Side-chain edits to a nanobody against a stress tolerance protein

The target is a NirD/YgiW/YdeI family stress tolerance protein from Pseudomonadota.

Target sequence: MKQILAGAALTLIASGAIAAEPAGGFRGPDSLRLVTVAEAGQLGDDTAVKLQGHIVKALGDEKYEFRDETGTITVEIEREKWNGVEATPDTLVEIQGEIDKDWYRSGVEVEVDGVRLVQ

Starting nanobody, numbered sequentially rather than by an antibody scheme: QVQLQESGGGLEQAGDSLRLSCAASGLPGSRGTSGWFRQAPGKEREFVAYIQLALGTAYYTNSVKGRFTISRDNAKNTVYLQMNSLKPEDTAVYYCARSLGVNYTEDEDYYDYWGQGTQVTVSS

This is the structural model for those sequences.
Amino acid sequence: MKQILAGAALTLIASGAIAAEPAGGFRGPDSLRLVTVAEAGQLGDDTAVKLQGHIVKALGDEKYEFRDETGTITVEIEREKWNGVEATPDTLVEIQGEIDKDWYRSGVEVEVDGVRLVQ
Amino acid sequence: QVQLQESGGGLEQAGDSLRLSCAASGLPGSRGTSGWFRQAPGKEREFVAYIQLALGTAYYTNSVKGRFTISRDNAKNTVYLQMNSLKPEDTAVYYCARSLGVNYTEDEDYYDYWGQGTQVTVSS
């Protein structure tokens, strides 16, 4: 299924068909620093982060358990932020977002702005 | 199944040292957080120290800073609490705890696994 159209390049055949465009203009590496779950747990509120790992469990309310070699952390991924990625617990993904830490709530979470597959 | 087993408790004199160990089985040795908590007679259980198993970063409650050192040996899946310059107020049952998560490691409610505790008694 994922093999159908890896890129938006098939304009050669399209006779006026409108393909869905990816959101945003830039595709490639960004300057966000890659951190582990353990490191993310020690960062301050609103810190921008990028993590690689596995989304291993749905917790409800658009929250998921995200895991790497250093531990687990709760992440919030709204439906549109998935960017069309389909993931299982075995799928290695990269998430980007911000640390979400409130004084009245225990724990650090990541509020995810985007998900992509890791190649 | 997960098991945590504390050892090393005992009776000591003020000013002496003691080392507690917490051996874990059924958990990854380098993932998550391990903590020590203690409960003195008539008091609520309180946080003592934690260590991030991957990073080795440690944090201590103020009353033990400079006297206690938490450490880990991830290959043995074991965490230690070295307690130096013991005081009578260190008398308590000491519990080790583990979580696979990284959130609010001072809060006992976020630790999923607990040992049965080991008694430390410090006489003057």
């Amino acid at each position: 299924m994922k093999q159908i159209l890896a890129g938006a390049a098939l304009t050669l055949i399209a006779s006026g068909a409108i393909a869905a465009e990816p959101a945003g203009g830039f595709r490639g590496p960004d300057s966000l620093r890659l951190v582990t779950v353990a490191e993310a747990g020690q960062l301050g509120d609103d810190t921008a982060v990028k993590l690689q790992g596995h989304i291993v469990k749905a917790l409800g309310d658009e929250k998921y358990e995200f895991r790497d070699e250093t531990g687990t952390i709760t992440v919030e991924i709204e439906r549109e932020k998935w960017n069309g990625v389909e993931a299982t617990p075995d799928t290695l993904v990269e998430i980007q977002g911000e640390i979400d830490k409130d004084w009245y709530r225990s724990g650090v979470e990541v509020e995810v702005d985007g998900v992509r597959l890791v190649q | 199944q997960v098991q945590l087993q504390e050892s090393g408790g005992g009776l000591e004199q003020a000013g002496d040292s003691l080392r507690l160990s917490c051996a874990a089985s059924g958990l990854p040795g380098s993932r998550g957080t391990s903590g020590w908590f203690r409960q003195a007679p008539g008091k609520e259980r309180e946080f003592v120290a934690y260590i991030q198993l991957a990073l080795g970063t440690a944090y201590y409650t103020n009353s033990v800073k400079g006297r206690f050192t938490i450490s880990r040996d991830n290959a043995k899946n074991t965490v230690y609490l070295q307690m130096n310059s013991l005081k009578p107020e260190d008398t308590a049952v000491y519990y080790c705890a583990r979580s696979l998560g990284v959130n609010y490691t001072e809060d006992e409610d976020y630790y999923d696994y607990w040992g049965q505790g080991t008694q430390v008694t410090v006489s003057s």

All structures and binding outcomes here are computed predictions, not measurements.

The first mutant puts proline in place of Ala54, a residue in the nanobody's CDR2 loop that rests against the target's Thr70. This yields a binder predicted to grip far less firmly than the starting design, which remains the current lead. No reliable bound arrangement emerges. Proline restricts the backbone and removes its amide hydrogen, so it may distort the loop.

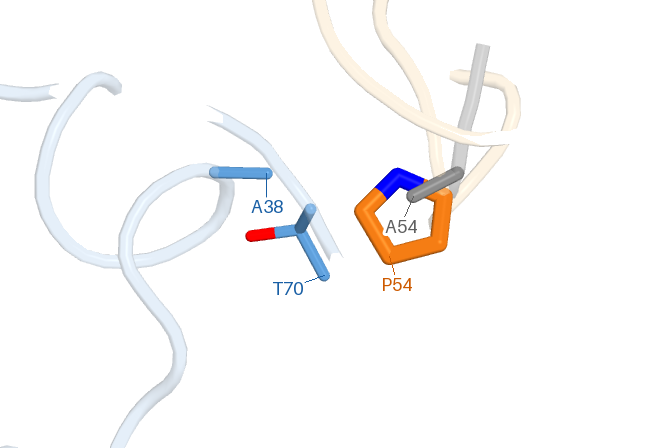
Proline (orange) in place of Ala54 (gray), overlaid on the earlier pose, with target residues Ala38 and Thr70 in blue. In every panel, a dashed line is a polar contact in that particular model; some don't hold up in repeat predictions, and the text doesn't count them.

The next mutant tries leucine in place of Ala54, at the same contact with target Thr70. What this does to predicted binding is weaken it greatly, and the complex cannot be modelled with confidence. Taken with proline, the result suggests little room for more than alanine's methyl group.

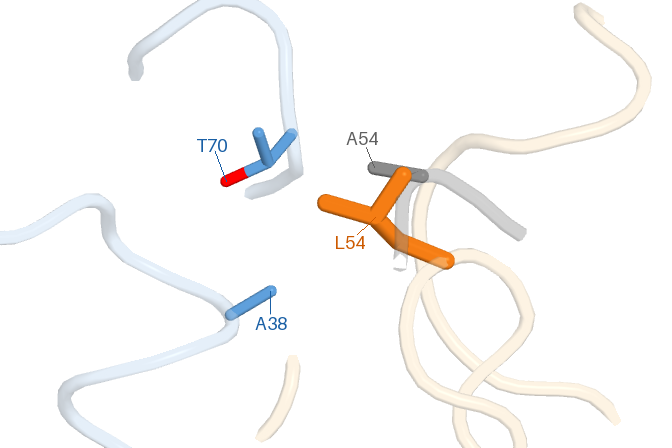
Leucine in place of Ala54, near target Ala38 and Thr70.

Two edits now come together: serine in place of Thr33 in CDR1 and asparagine in place of Gln52 in CDR2. Thr33 has no consistent contact with the target, while Gln52 only grazes target Ala38 and Gln42. Swapped into the current lead, the pair greatly boosts predicted binding, and both edits are carried forward.

Neither new residue touches the target more than its predecessor. Elsewhere, binder Arg31 gains a hydrogen bond to the backbone of target Glu69, the backbone of binder Gly101 bonds to target Thr72, and binder Val102 meets target Gly71, while binder Tyr104 leaves target Ser106. The smaller side chains may let the loops settle more closely, though neither edit can be credited alone.

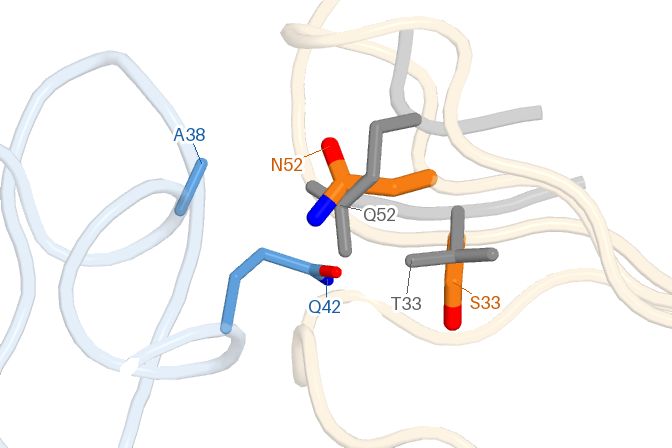
Serine in place of Thr33 and asparagine in place of Gln52, with target Ala38 and Gln42.

In CDR3, a mutant combines asparagine in place of Leu100 with glutamine in place of Asn103. Leu100 hydrogen-bonds through its backbone to target Thr72. Asn103 lies against target Gly107 and Val108 and bonds to the latter's backbone. The edits yield a binder expected to hold far less firmly than the current lead.

Asn100 keeps only the backbone-to-backbone link with target Thr72, and Gln103 touches target Gly107 but loses Val108. Binder Arg31 also loses its contacts with target Glu69 and Thr70. Glutamine may be too long to place its amide well, but either edit could be responsible.

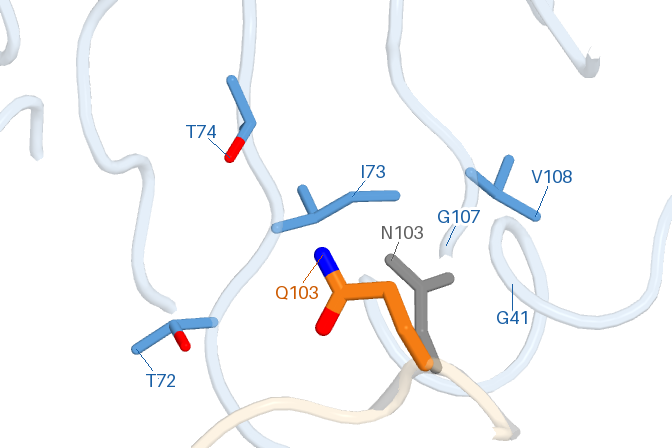
Glutamine in place of Asn103, with target Thr72, Gly107 and Val108.

Serine in place of Asn103 alters that contact with target Gly107 and Val108 by itself. Its computed effect is to weaken binding. Serine keeps the hydrogen bond and still touches Gly107, but no longer nestles against Val108. That loss may outweigh new hydrogen bonds from binder Tyr50 to target Gln42 and from binder Asn52 to the backbone of target Ala38.

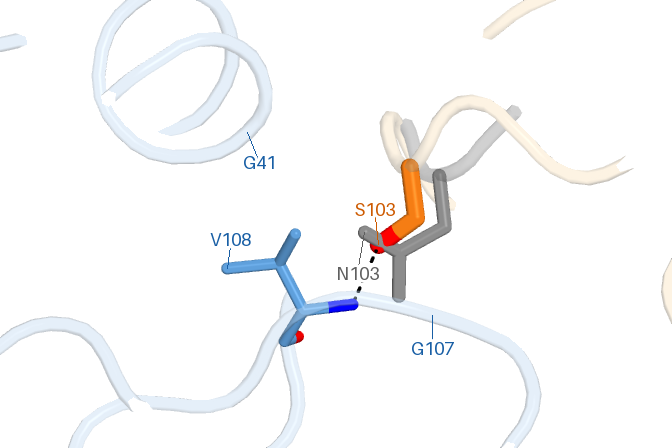
Serine in place of Asn103, beside target Gly41, Gly107 and Val108.

Next come lysine in place of Asn52, which brushes target Ala38 and Gln42, and threonine in place of Leu100, the backbone partner of target Thr72. Introduced into the current lead, they severely impair predicted binding. No dependable complex is available to inspect. A long, charged lysine might crowd CDR2, or threonine's branching near the backbone might disturb CDR3.

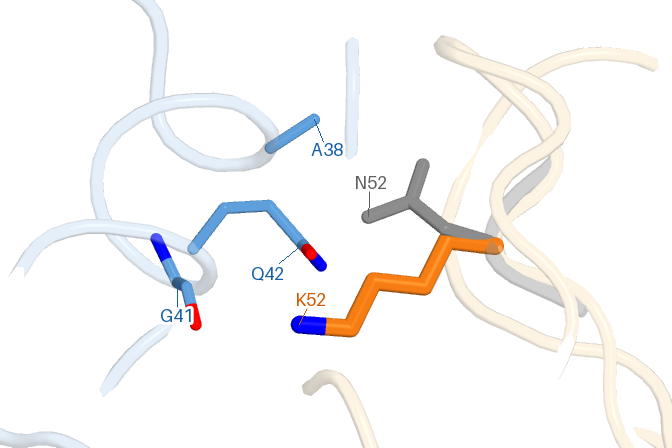
Lysine in place of Asn52, overlaid on the earlier pose near target Ala38, Gly41 and Gln42.

Another mutant has isoleucine in place of Leu100 and tyrosine in place of Asn103, changing residues that hydrogen-bond to target Thr72 and Val108 respectively. The resulting binder is predicted to grip far less firmly than the current lead, and its placement is uncertain. An aromatic ring may not fit where the small amide sits, although isoleucine's share cannot be separated out.

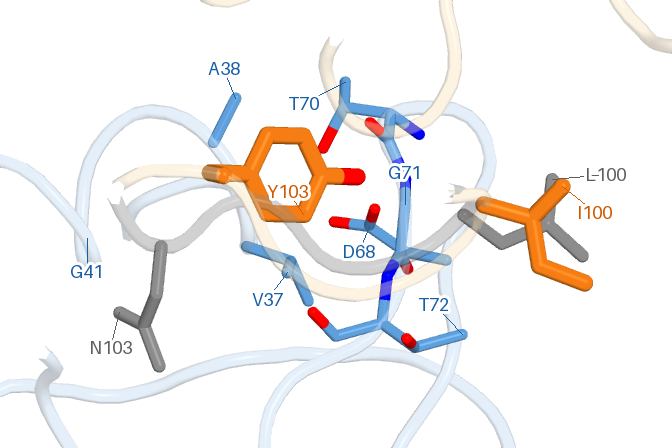
Isoleucine in place of Leu100 and tyrosine in place of Asn103, overlaid on the earlier pose near target Gly41, Gly71 and Thr72.

Phenylalanine in place of Val102 enlarges a CDR3 residue that sits against target Val37, Ala38 and Gly71 and pairs its backbone with that of target Thr72. What the edit does to modelled binding is weaken it sharply, leaving no convincing docking position. Both side chains are hydrophobic, so size and shape are the likely problem.

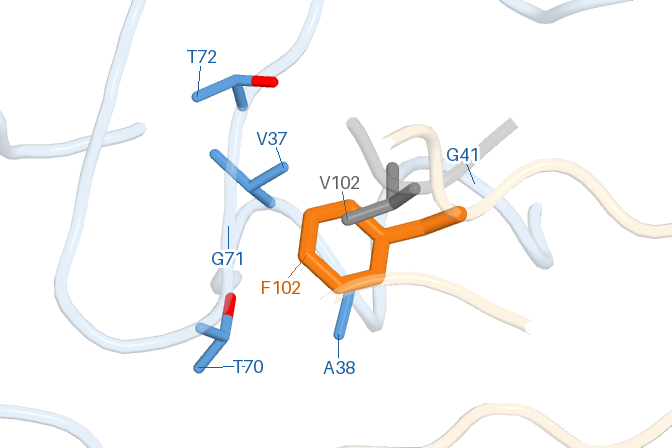
Phenylalanine in place of Val102, among target Val37, Ala38, Gly71 and Thr72.

In CDR1, asparagine in place of Ser30 changes a residue that skims target Glu69 and Thr70. Swapped into the current lead, it impairs predicted binding. Asn30 retains only a faint contact with Thr70, a difference too small to explain the result.

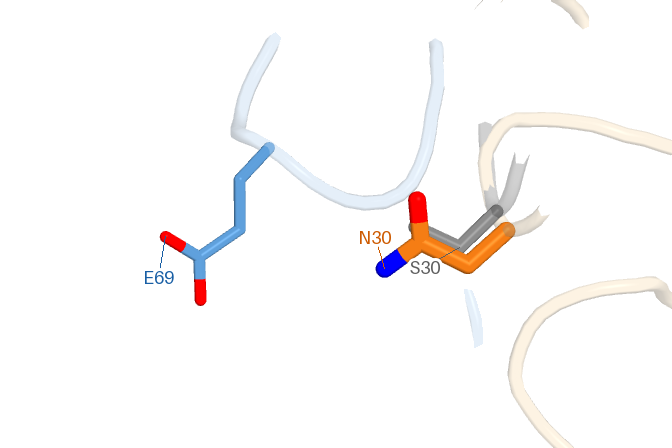
Asparagine in place of Ser30, near target Glu69.

Tyrosine in place of Gly32 adds a side chain where the CDR1 backbone hydrogen-bonds to the backbone of target Thr70. This yields a binder expected to grip far less firmly than the current lead. With no trustworthy bound structure, one can only infer that the side chain obstructs a close approach between the chains.

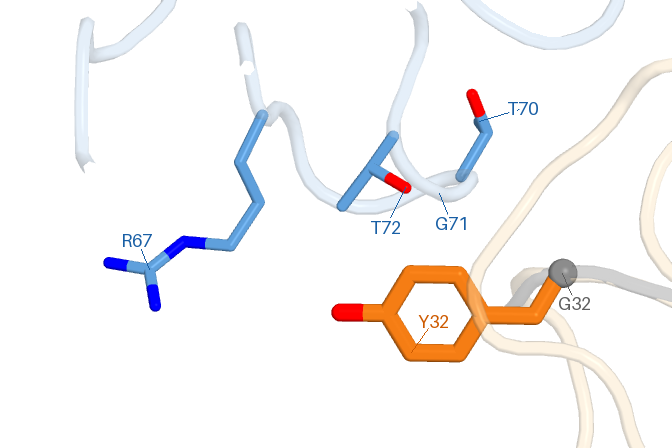
Tyrosine in place of Gly32, overlaid on the earlier pose near target Thr70, Gly71 and Thr72.

The next edit is isoleucine in place of Arg31. This CDR1 arginine lies along target Glu69, Thr70 and Gly71, bonds to the backbone of Glu69, and sits near target Arg67. What the edit does to predicted binding is strengthen it, and this mutant becomes the current lead.

Ile31 stays against target Thr70 and Gly71 while giving up Glu69. Removing repulsion between the two positively charged arginines probably more than pays for the lost hydrogen bond.

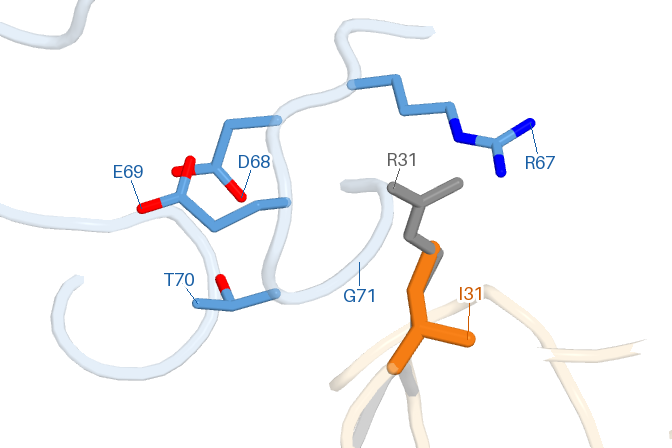
Isoleucine in place of Arg31, alongside target Arg67 through Gly71.

Valine in place of Tyr50 shrinks a CDR2 residue that only just reaches target Gln42. Placed in the current lead, it impairs computed binding. Val50 has no lasting target contact, and binder Thr57 loses Gln42, although binder Tyr104 gains a hydrogen bond to it. The ring at position 50 may help by positioning its neighbours.

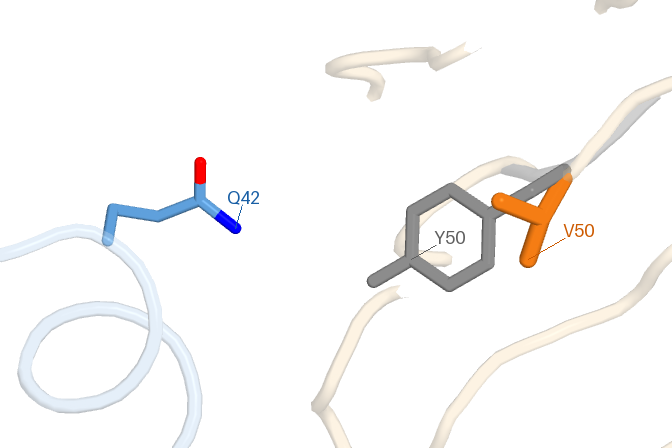
Valine in place of Tyr50, near target Gln42.

A double mutant carries glutamate in place of Ala54, which touches target Thr70, and proline in place of Val102, which contacts target Val37, Ala38, Gly71 and Thr72. These edits yield a far looser predicted grip than the current lead's, with no well-defined complex. Glutamate may be too large for position 54, and proline cannot donate a backbone hydrogen bond. Either could suffice.

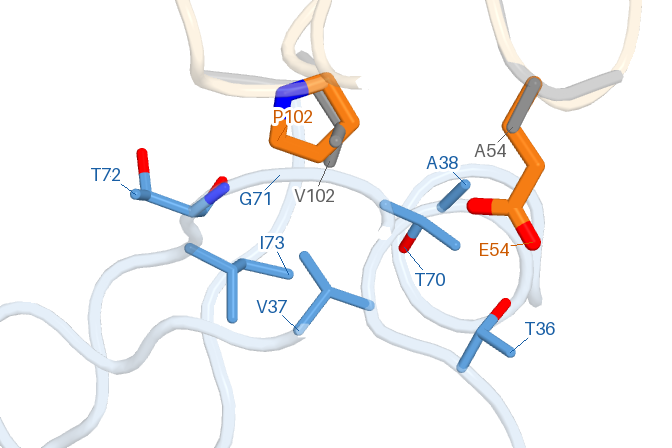
Glutamate in place of Ala54 and proline in place of Val102, overlaid on the earlier pose near target Val37, Ala38, Thr70 and Thr72.

Glycine in place of Ile31 is paired with asparagine in place of Gly101. Ile31 leans on target Thr70 and Gly71, while the backbone of Gly101 in CDR3 bonds to target Thr72. Their joint effect on predicted binding is to weaken it greatly, and no reliable contacts can be read. The first edit removes a contacting side chain, and the second may strain a backbone shape that suits glycine.

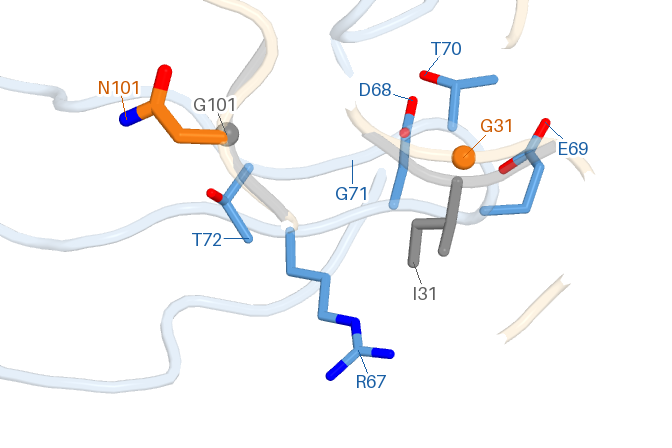
Glycine in place of Ile31 and asparagine in place of Gly101, overlaid on the earlier pose along target Arg67 through Thr72.

Tyrosine in place of Leu55 changes the CDR2 side chain lying on the target's helix at Ala38, Glu39 and Gln42. Swapped into the current lead, it severely impairs modelled binding. The binder finds no clear seat, perhaps because a longer, flat ring cannot follow the helix surface as leucine does.

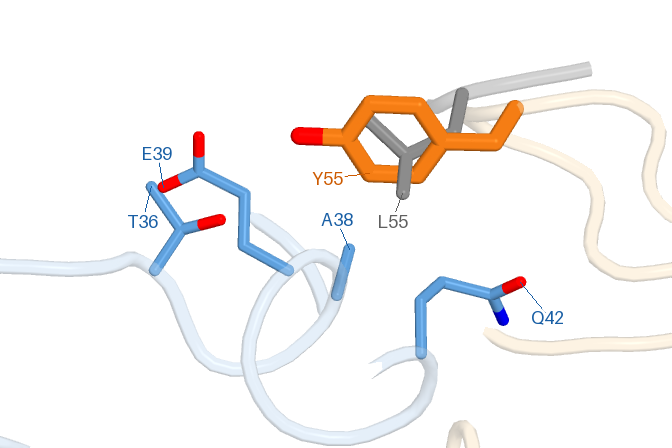
Tyrosine in place of Leu55, beside target Ala38, Glu39 and Gln42.

Aspartate in place of Asn103 alters a residue that, in the current lead, touches target Gly107 and bonds to the backbone of target Val108. This yields a binder predicted to grip far less firmly. Asp103 still bonds to that backbone and now rests on Val108 instead of Gly107. So modest a shift hardly explains the loss; the cost may lie in partly shielding a negative charge from water.

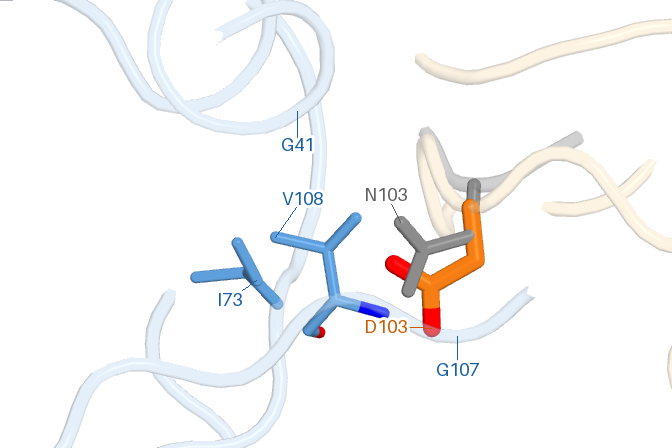
Aspartate in place of Asn103, with target Ile73, Gly107 and Val108.

Asparagine in place of Gly32 revisits the backbone link to target Thr70. What it does to the current lead's predicted binding is weaken it greatly, leaving the bound arrangement unresolved. Asparagine can often adopt glycine-like backbone angles, so this result and tyrosine's together suggest a lack of space.

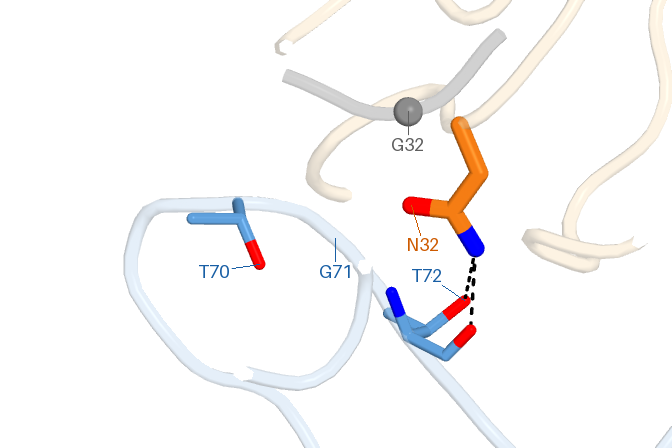
Asparagine in place of Gly32, near target Thr70, Gly71 and Thr72.

The best design overall carries isoleucine in place of Arg31, serine in place of Thr33 and asparagine in place of Gln52. Its interface is modelled with confidence, and it is predicted to bind far more strongly than the starting nanobody.

Final sequence: QVQLQESGGGLEQAGDSLRLSCAASGLPGSIGSSGWFRQAPGKEREFVAYINLALGTAYYTNSVKGRFTISRDNAKNTVYLQMNSLKPEDTAVYYCARSLGVNYTEDEDYYDYWGQGTQVTVSS

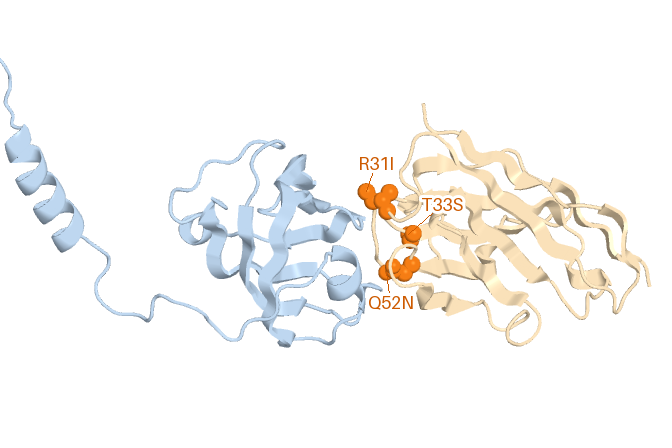
The whole final complex, with the target pale blue, the binder pale orange and side chains that differ from the start as orange spheres.

The predictions favor a binder that brings its backbone close to target Thr70 through Thr72. Binder Gly32, Leu100, Gly101 and Val102 supply those hydrogen bonds, and position 32 appears to need glycine. Aliphatic side chains fill in around them: Ile31 against target Thr70 and Gly71, a small Ala54 against target Thr70, and Leu55 and Val102 against the target's helix, where binder Thr57 also meets target Gln42. At binder position 103, neutral asparagine suits target Gly107 and Val108 best among the residues tried. At the margins, the models prefer the binder's Ser30 and Tyr50, and Ser33 and Asn52 as a pair.

The predictions argue against added bulk at binder positions 32, 54, 55 and 102, proline at 54, a negative charge at 103, and a positive charge near target Arg67. Keeping binder Leu100 and Gly101 also looks prudent, although they are changed only alongside other edits.